Interviewer: What surface of the target does this binder cover?

Designer: A mostly helical face of a MarR family DNA-binding transcriptional regulator from Micromonosporaceae, where leucines, valines and isoleucines lie among arginines, with tryptophans and a histidine-bearing loop also in reach. The binder is a 68-residue minibinder that meets it with two helices.

Interviewer: The target sequence is MGLYAESDTRSTLGGEELIDGLSALSRALVGITARTLATLDVEVTLSQYRTLVVLASRGPLRTVDLAAALHVHPSTATRTCDRLVRRDLVARHHRPTDRRVALLTLTEAGKTLVGDVMRHRTEEIRRLVQAVATSPQTTAELITSLVIAADEPTEEQWWHRWDRCAVAP

The starting binder is SPNLTPEQKEDRLIEILNQLFDAALAYMIAQGAGDPGDEDDQALRRAAAAEFERSLRTLAAKLIELAQ

The predicted pose of the binder on its target:
């Protein structure tokens, strides 16, 4: 009496442990960014920093387009941008022919801030990658080693420590 | 990736990890935003989770390719 377990699909698969590992690693890497902002004494939240990065990569955006990129309500994007405009990191422009539409851009100070944080973050990632310089046998082993080397807390500890400060508009 | 030097593989890995950073940050911001009970905010959180899942799958494929 044999039980046939046939699967004609080969789409199931294989990478789910890798996906889980990348998710864990992503939390560690965000923690590195939070420390970079603190080390450089850049007085922006992670949410504010991400807003600057989106503007740096996508150029001028309407508030609704920025909100969509961030997956937040337009009112949240507006509040974040108001704070960044007050800090002279973002500029808001209205077209003379349609004042309902505000375009958001980075100022030179905003571009400098993003560049400085990105450079420092990349050097921290490089140090992490170099710390696991042995030849891991699998990609999963590499990711596990990176998580360990980053010495990041569990997901629960991470949200407790960083979440409310990091995502504030 | 045929014939990448160890330094080129390292640079490629760092690029992938920077992309993972950006995807994770976008996801985290969306999960912490808005009213926990609001249906429209819940829909935004689900959309962010789906986008992050797609990003993880894309980055995993890049890592597998880099290892070859």
């Amino acid at each position: 009496m044999g039980l046939y377990a046939e699967s004609d699909t080969r789409s199931t698969l294989g990478g789910e442990e890798l996906i889980d590992g990348l998710s864990a690693l992503s939390r560690a890497l965000v923690g590195i960014t939070a420390r970079t902002l603190a080390t450089l004494d850049v007085e922006v939240t992670l949410s504010q920093y991400r807003t600057l990065v989106v503007l740096a990569s996508r150029g001028p955006l309407r508030t609704v387009d920025l909100a969509a990129a961030l997956h937040v309500h337009p009112s949240t994007a507006t509040r974040t941008c108001d704070r960044l405009v007050r800090r002279d990191l973002v500029a808001r422009h209205h077209r003379p022919t349609d004042r309902r539409v505000a375009l958001l851009t980075l100022t030179e100070a905003g571009k400098t801030l993003v560049g400085d944080v990105m450079r420092h973050r990349t050097e921290e990632i490089r140090r992490l990658v170099q710390a696991v310089a042995t030849s891991p046998q699998t990609t999963a082993e590499l990711i596990t080693s990176l998580v360990i080397a980053a010495d990041e807390p569990t997901e629960e500890q991470w949200w407790h420590r960083w979440d409310r400060c990091a995502v504030a508009p | 990736s045929p014939n990448l030097t160890p330094e080129q593989k390292e640079d490629r890995l760092i690029e992938i990890l920077n992309q993972l950073f950006d995807a994770a940050l976008a996801y985290m911001i969306a999960q912490g935003a808005g009213d926990p009970g609001d249906e429209d905010d819940q829909a935004l959180r689900r959309a962010a989770a789906a986008e992050f899942e797609r990003s993880l799958r894309t980055l995993a494929a890049k890592l597998i390719e880099l290892a070859q």

How are the mutants compared?

Designer: Every structure and every effect on binding is computed from models of the complex, not measured. Each mutant is compared with the parent sequence, meaning the best design so far.

Interviewer: What does F21H do in the binder's first helix?

Designer: It is predicted to boost binding. Phe21 lies against the target's Leu29, Val30, Ile32, Arg121 and Ile125. Histidine gives up the isoleucines but hydrogen-bonds to target Thr33 and Arg121, suggesting that this partly polar site rewards a polar partner. His21 joins the parent sequence.

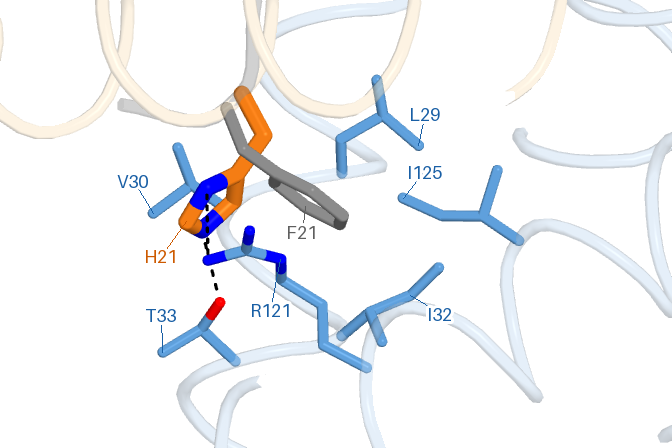
F21H, with the old side chain in gray, the new in orange, and target residues including Thr33 and Arg121 in blue. Each close-up shows one of several predicted models, with close polar atoms joined by dashes; only those that persist from model to model count as bonds in the text.

Interviewer: And A67M, near the end of the second helix?

Designer: The modelled interface improves. Ala67 only grazes target Thr139, whereas methionine settles against Pro136, Thr138, Thr139 and Leu142. Its long, flexible side chain probably covers surface that alanine leaves open. Met67 is carried forward.

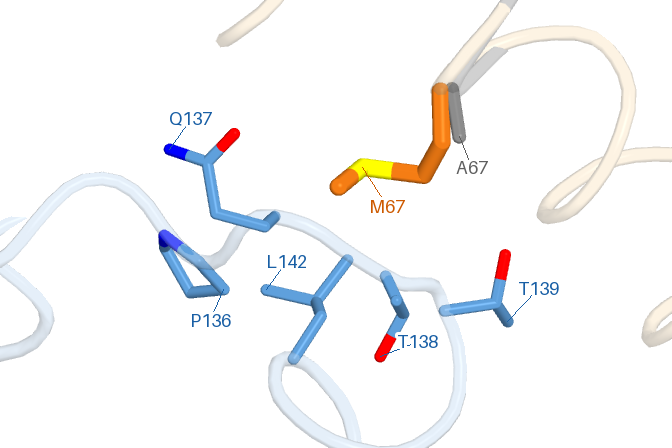
A67M beside target Pro136, Thr138, Thr139 and Leu142.

Interviewer: How does A24Y fare in the first helix?

Designer: It is predicted to be neutral. Alanine touches target Ser26, and tyrosine adds Arg27 and Val30, but binder Met28 trades target Arg27 for Leu46. The ring may simply redistribute the packing. The parent sequence keeps alanine.

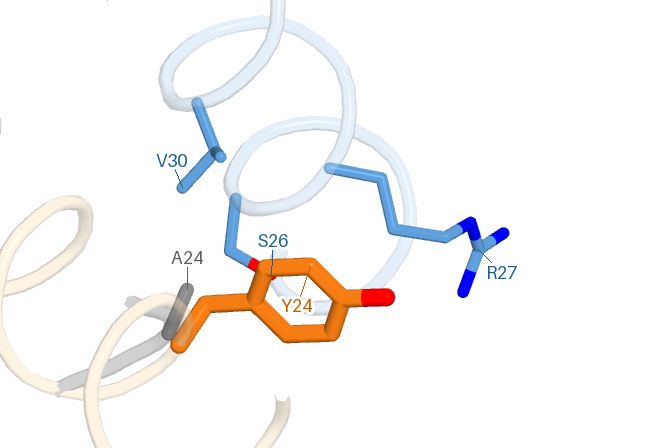
A24Y with target Ser26, Arg27 and Val30.

Interviewer: What about I14V, on the same helix?

Designer: This mutant scores about level with the parent sequence and is set aside. Valine is a carbon shorter yet still meets target Ile125 and Arg126. Binder Glu10 gains a salt bridge to that arginine, without evident benefit.

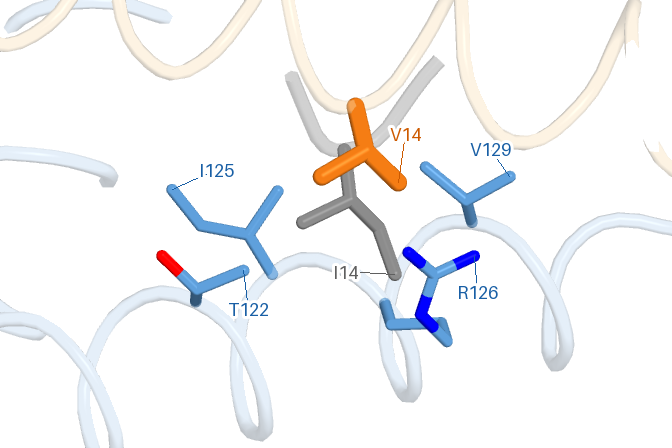
I14V next to target Ile125 and Arg126.

Interviewer: What happens with R57Y in the second helix?

Designer: Predicted binding hardly changes, so arginine stays. Although Arg57 pairs with target Glu16 in the starting model, in the parent sequence it merely brushes target Ile19. Tyrosine rests more fully on that isoleucine, apparently for little return.

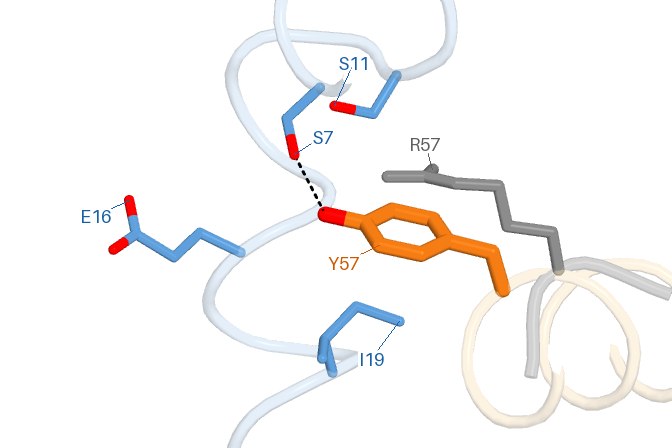
R57Y near target Glu16 and Ile19.

Interviewer: And A26L, back in the first helix?

Designer: The modelled interface is no better or worse. Alanine has only a glancing contact with target Arg50, while leucine reaches Leu70 and His71. The contacts don't explain why that brings no gain, and the mutation is not kept.

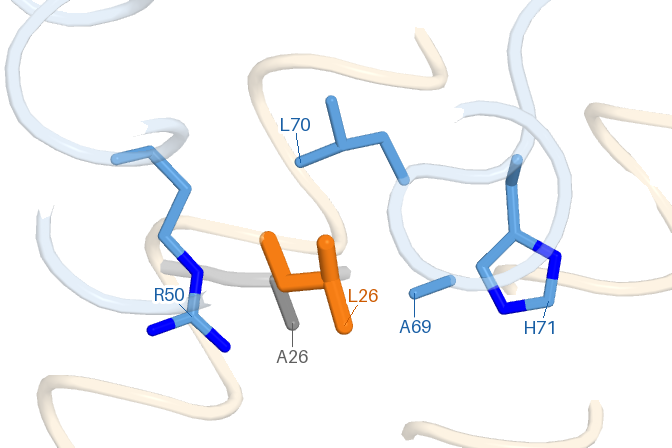
A26L among target Arg50, Leu70 and His71.

Interviewer: What does L20D do, midway along that helix?

Designer: It is predicted to diminish binding sharply. Leu20 nestles against target Leu25, Ser26 and Leu29, and aspartate retains only Leu29. The binder shifts, and its His21 loses touch with target Leu29 and Val30. Burying a short, charged side chain among leucines is probably costly, so Leu20 remains.

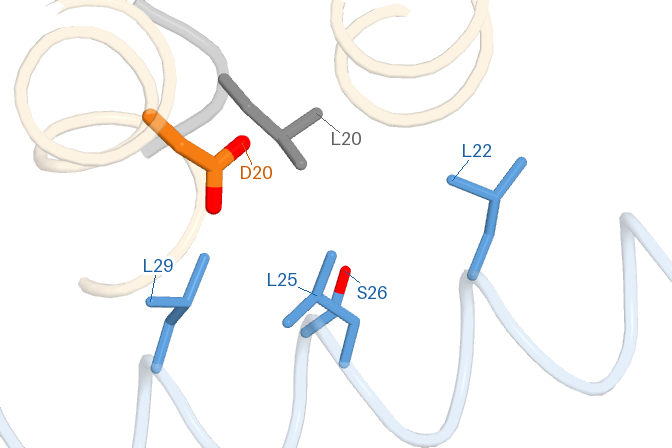
L20D facing target Leu22, Leu25, Ser26 and Leu29.

Interviewer: How does A24G compare?

Designer: It is predicted to be beneficial, and Gly24 enters the parent sequence. Where alanine presses on target Ser26, glycine just skims Ser26 and Val30. Elsewhere, binder Leu20 gains target Leu22, binder Leu56 gains target Ser23, and binder Asn18 hydrogen-bonds to target Thr122. Losing the methyl may let the helices settle better, though tyrosine is tolerated here, so simple crowding cannot be the whole explanation.

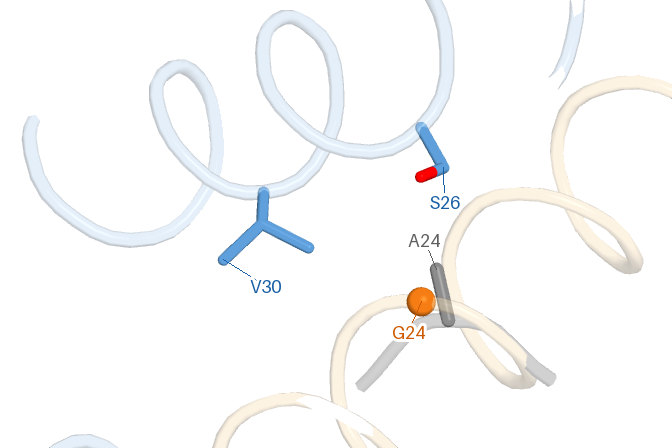
A24G opposite target Ser26 and Val30.

Interviewer: And G32A, at the end of the first helix?

Designer: The prediction is neutral, and glycine is retained. Gly32 sits at the fringe of target Trp159 and Trp162, while alanine leans on Trp159 and Val167. A methyl here seems to add too little to matter.

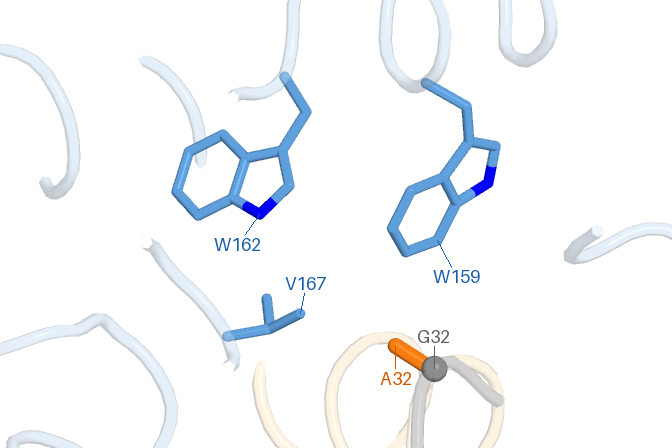
G32A with target Trp159, Trp162 and Val167.

Interviewer: What comes of D11E, early in that helix?

Designer: It scores much like the parent sequence, which keeps aspartate. Both acids form a salt bridge with target Arg126, so the pairing appears to accommodate either length.

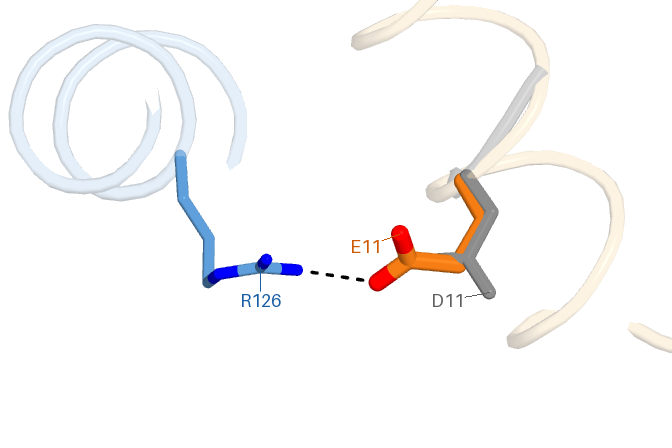
D11E beside target Arg126.

Interviewer: What about D40H in the second helix?

Designer: It leaves predicted binding about the same and is not adopted. Asp40 has no consistent partner on the target, and histidine scarcely reaches target His73, while binder Met67 loses target Pro136. Position 40 looks peripheral.

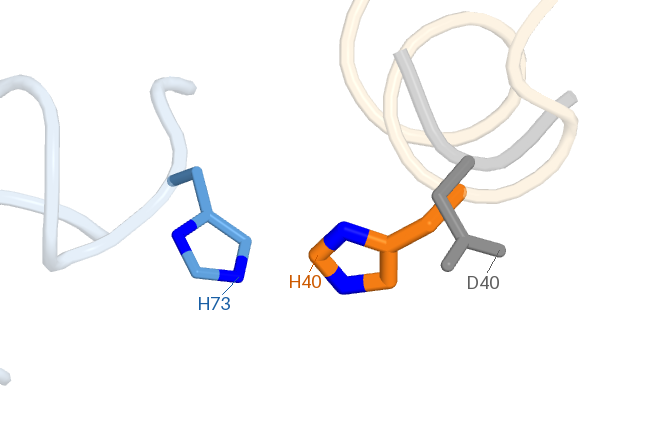
D40H near target His73.

Interviewer: How does H21N turn out?

Designer: The modelled interface holds steady. Histidine hydrogen-bonds to target Thr33 and Arg121; asparagine keeps the Thr33 bond and also bonds to the target backbone at Leu29 and Val30. That fits a site favoring hydrogen bonding without needing a ring. His21 stays.

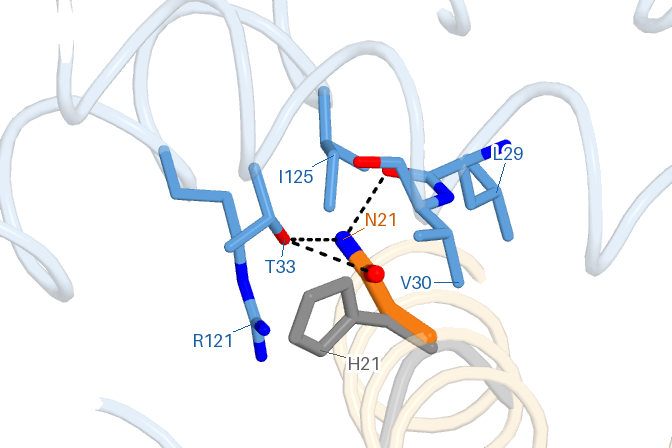
H21N among target Leu29, Val30, Thr33 and Arg121.

Interviewer: And L13I, in the first helix?

Designer: This mutation is predicted to be neutral, so it is left out. Isoleucine covers target Val129 and Leu142 just as leucine does. A new backbone hydrogen bond between binder Leu63 and target Thr139 brings no clear advantage.

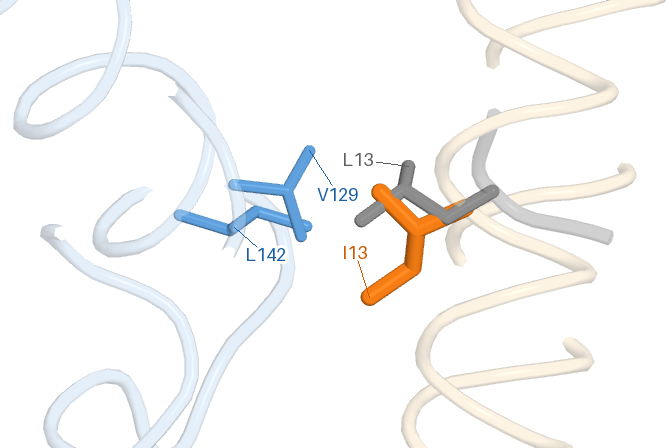
L13I against target Val129 and Leu142.

Interviewer: What is the effect of L20F?

Designer: The mutant scores far below the parent sequence and is dropped. Leucine now fits against target Leu22, Leu25, Ser26 and Leu29. Phenylalanine keeps only the Leu22 packing, along with a backbone hydrogen bond to Ser26. Since both aspartate and a nonpolar ring fare poorly, the site probably selects for shape as well as hydrophobicity.

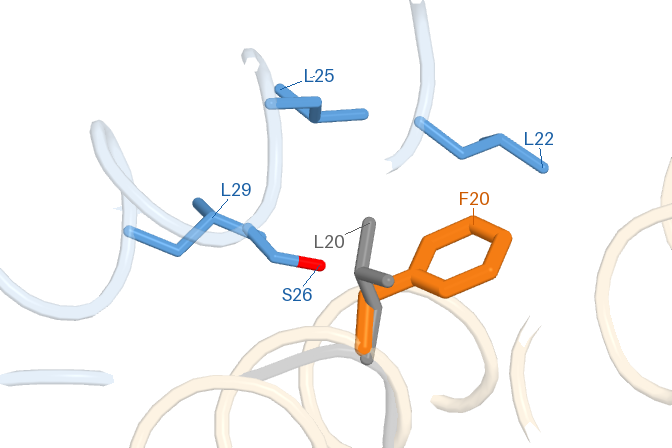
L20F with target Leu22, Leu25, Ser26 and Leu29.

Interviewer: Where does L13V land?

Designer: About even with the parent sequence, which is unchanged. Valine keeps leucine's contact with target Val129 but falls short of Leu142. Binder Ile14 also picks up target Val129, and binder Glu10 pairs with target Arg126, which may compensate.

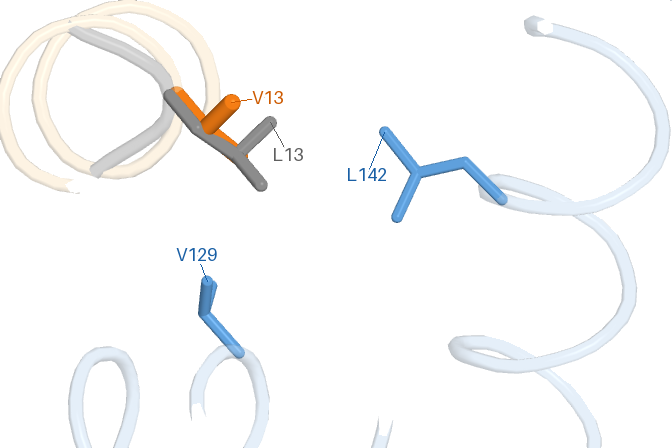
L13V near target Val129 and Leu142.

Interviewer: And L13F?

Designer: Little changes in predicted binding, and leucine stays. Phenylalanine adds target Ile143 and Leu146 to Val129 and Leu142. However, binder Leu17 loses target Leu29 and Leu146, and binder Ile64 loses target Thr139, so gains and losses may cancel.

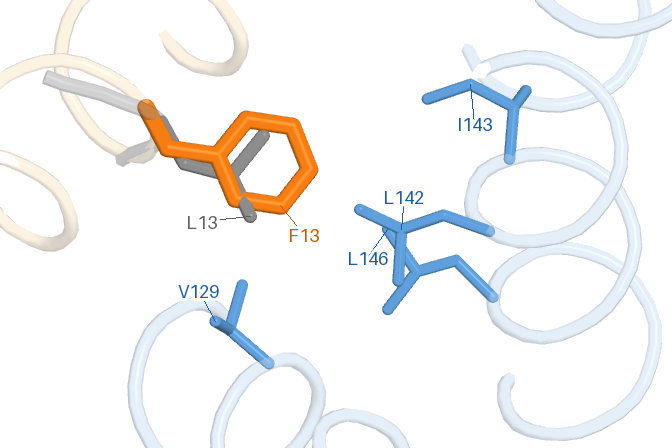
L13F among target Val129, Leu142, Ile143 and Leu146.

Interviewer: What does E10A do, near the start of the first helix?

Designer: It is predicted to be neutral and is not carried forward. Glutamate lies against target Gln130 and hydrogen-bonds to it, whereas alanine only just reaches target Val129. That bond seems dispensable, perhaps because water can satisfy the same groups.

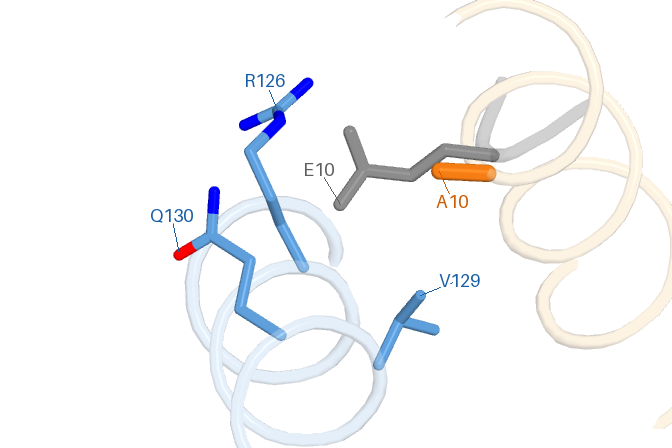
E10A beside target Arg126, Val129 and Gln130.

Interviewer: How about A48S in the second helix?

Designer: The modelled interface neither improves nor deteriorates appreciably. Alanine and serine both rest on target His71, and the added hydroxyl shows no hydrogen bond to the target. Alanine is kept.

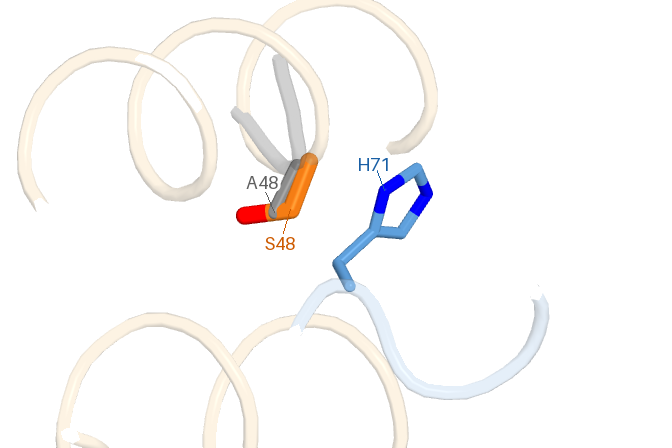
A48S next to target His71.

Interviewer: Which design ranks highest overall?

Designer: F21H+A24G+A67M, which scores far above the starting binder and has a confidently predicted interface. Its sequence is SPNLTPEQKEDRLIEILNQLHDAGLAYMIAQGAGDPGDEDDQALRRAAAAEFERSLRTLAAKLIELMQ

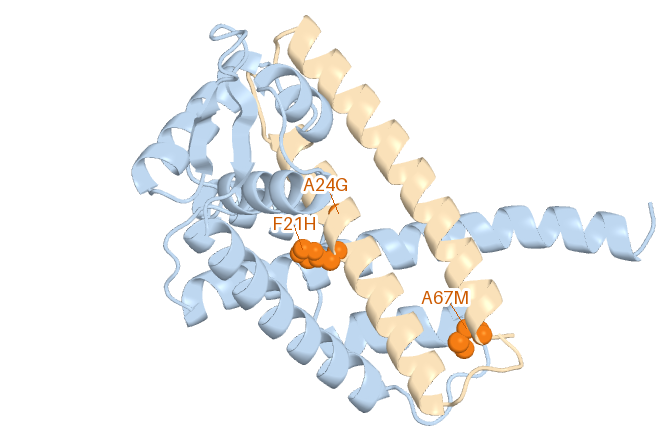
The whole final complex, with the target in pale blue, the binder in pale orange, and the side chains that differ from the start as orange spheres.

Interviewer: So what does this target want from a binder?

Designer: The predictions favor leucine at binder position 20, seated among target Leu22, Leu25 and Leu29. Beside it, they prefer histidine or asparagine at 21, hydrogen-bonding to target Thr33, and glycine at 24. On the second helix, they favor methionine over alanine at 67, reaching the target's Pro136 to Leu142 stretch.

The models also place binder Leu17, Leu25, Met28, Leu56 and Leu63 on largely nonpolar surface, though no mutant tests them. There is latitude elsewhere on the binder: every hydrophobic side chain tried at 13 serves, as do isoleucine or valine at 14 and either acid at 11, facing target Arg126. Extra contact at binder positions 26, 32 or 57 earns no clear predicted gain. What the predictions most discourage is replacing binder Leu20 with an acid or a bulky aromatic ring.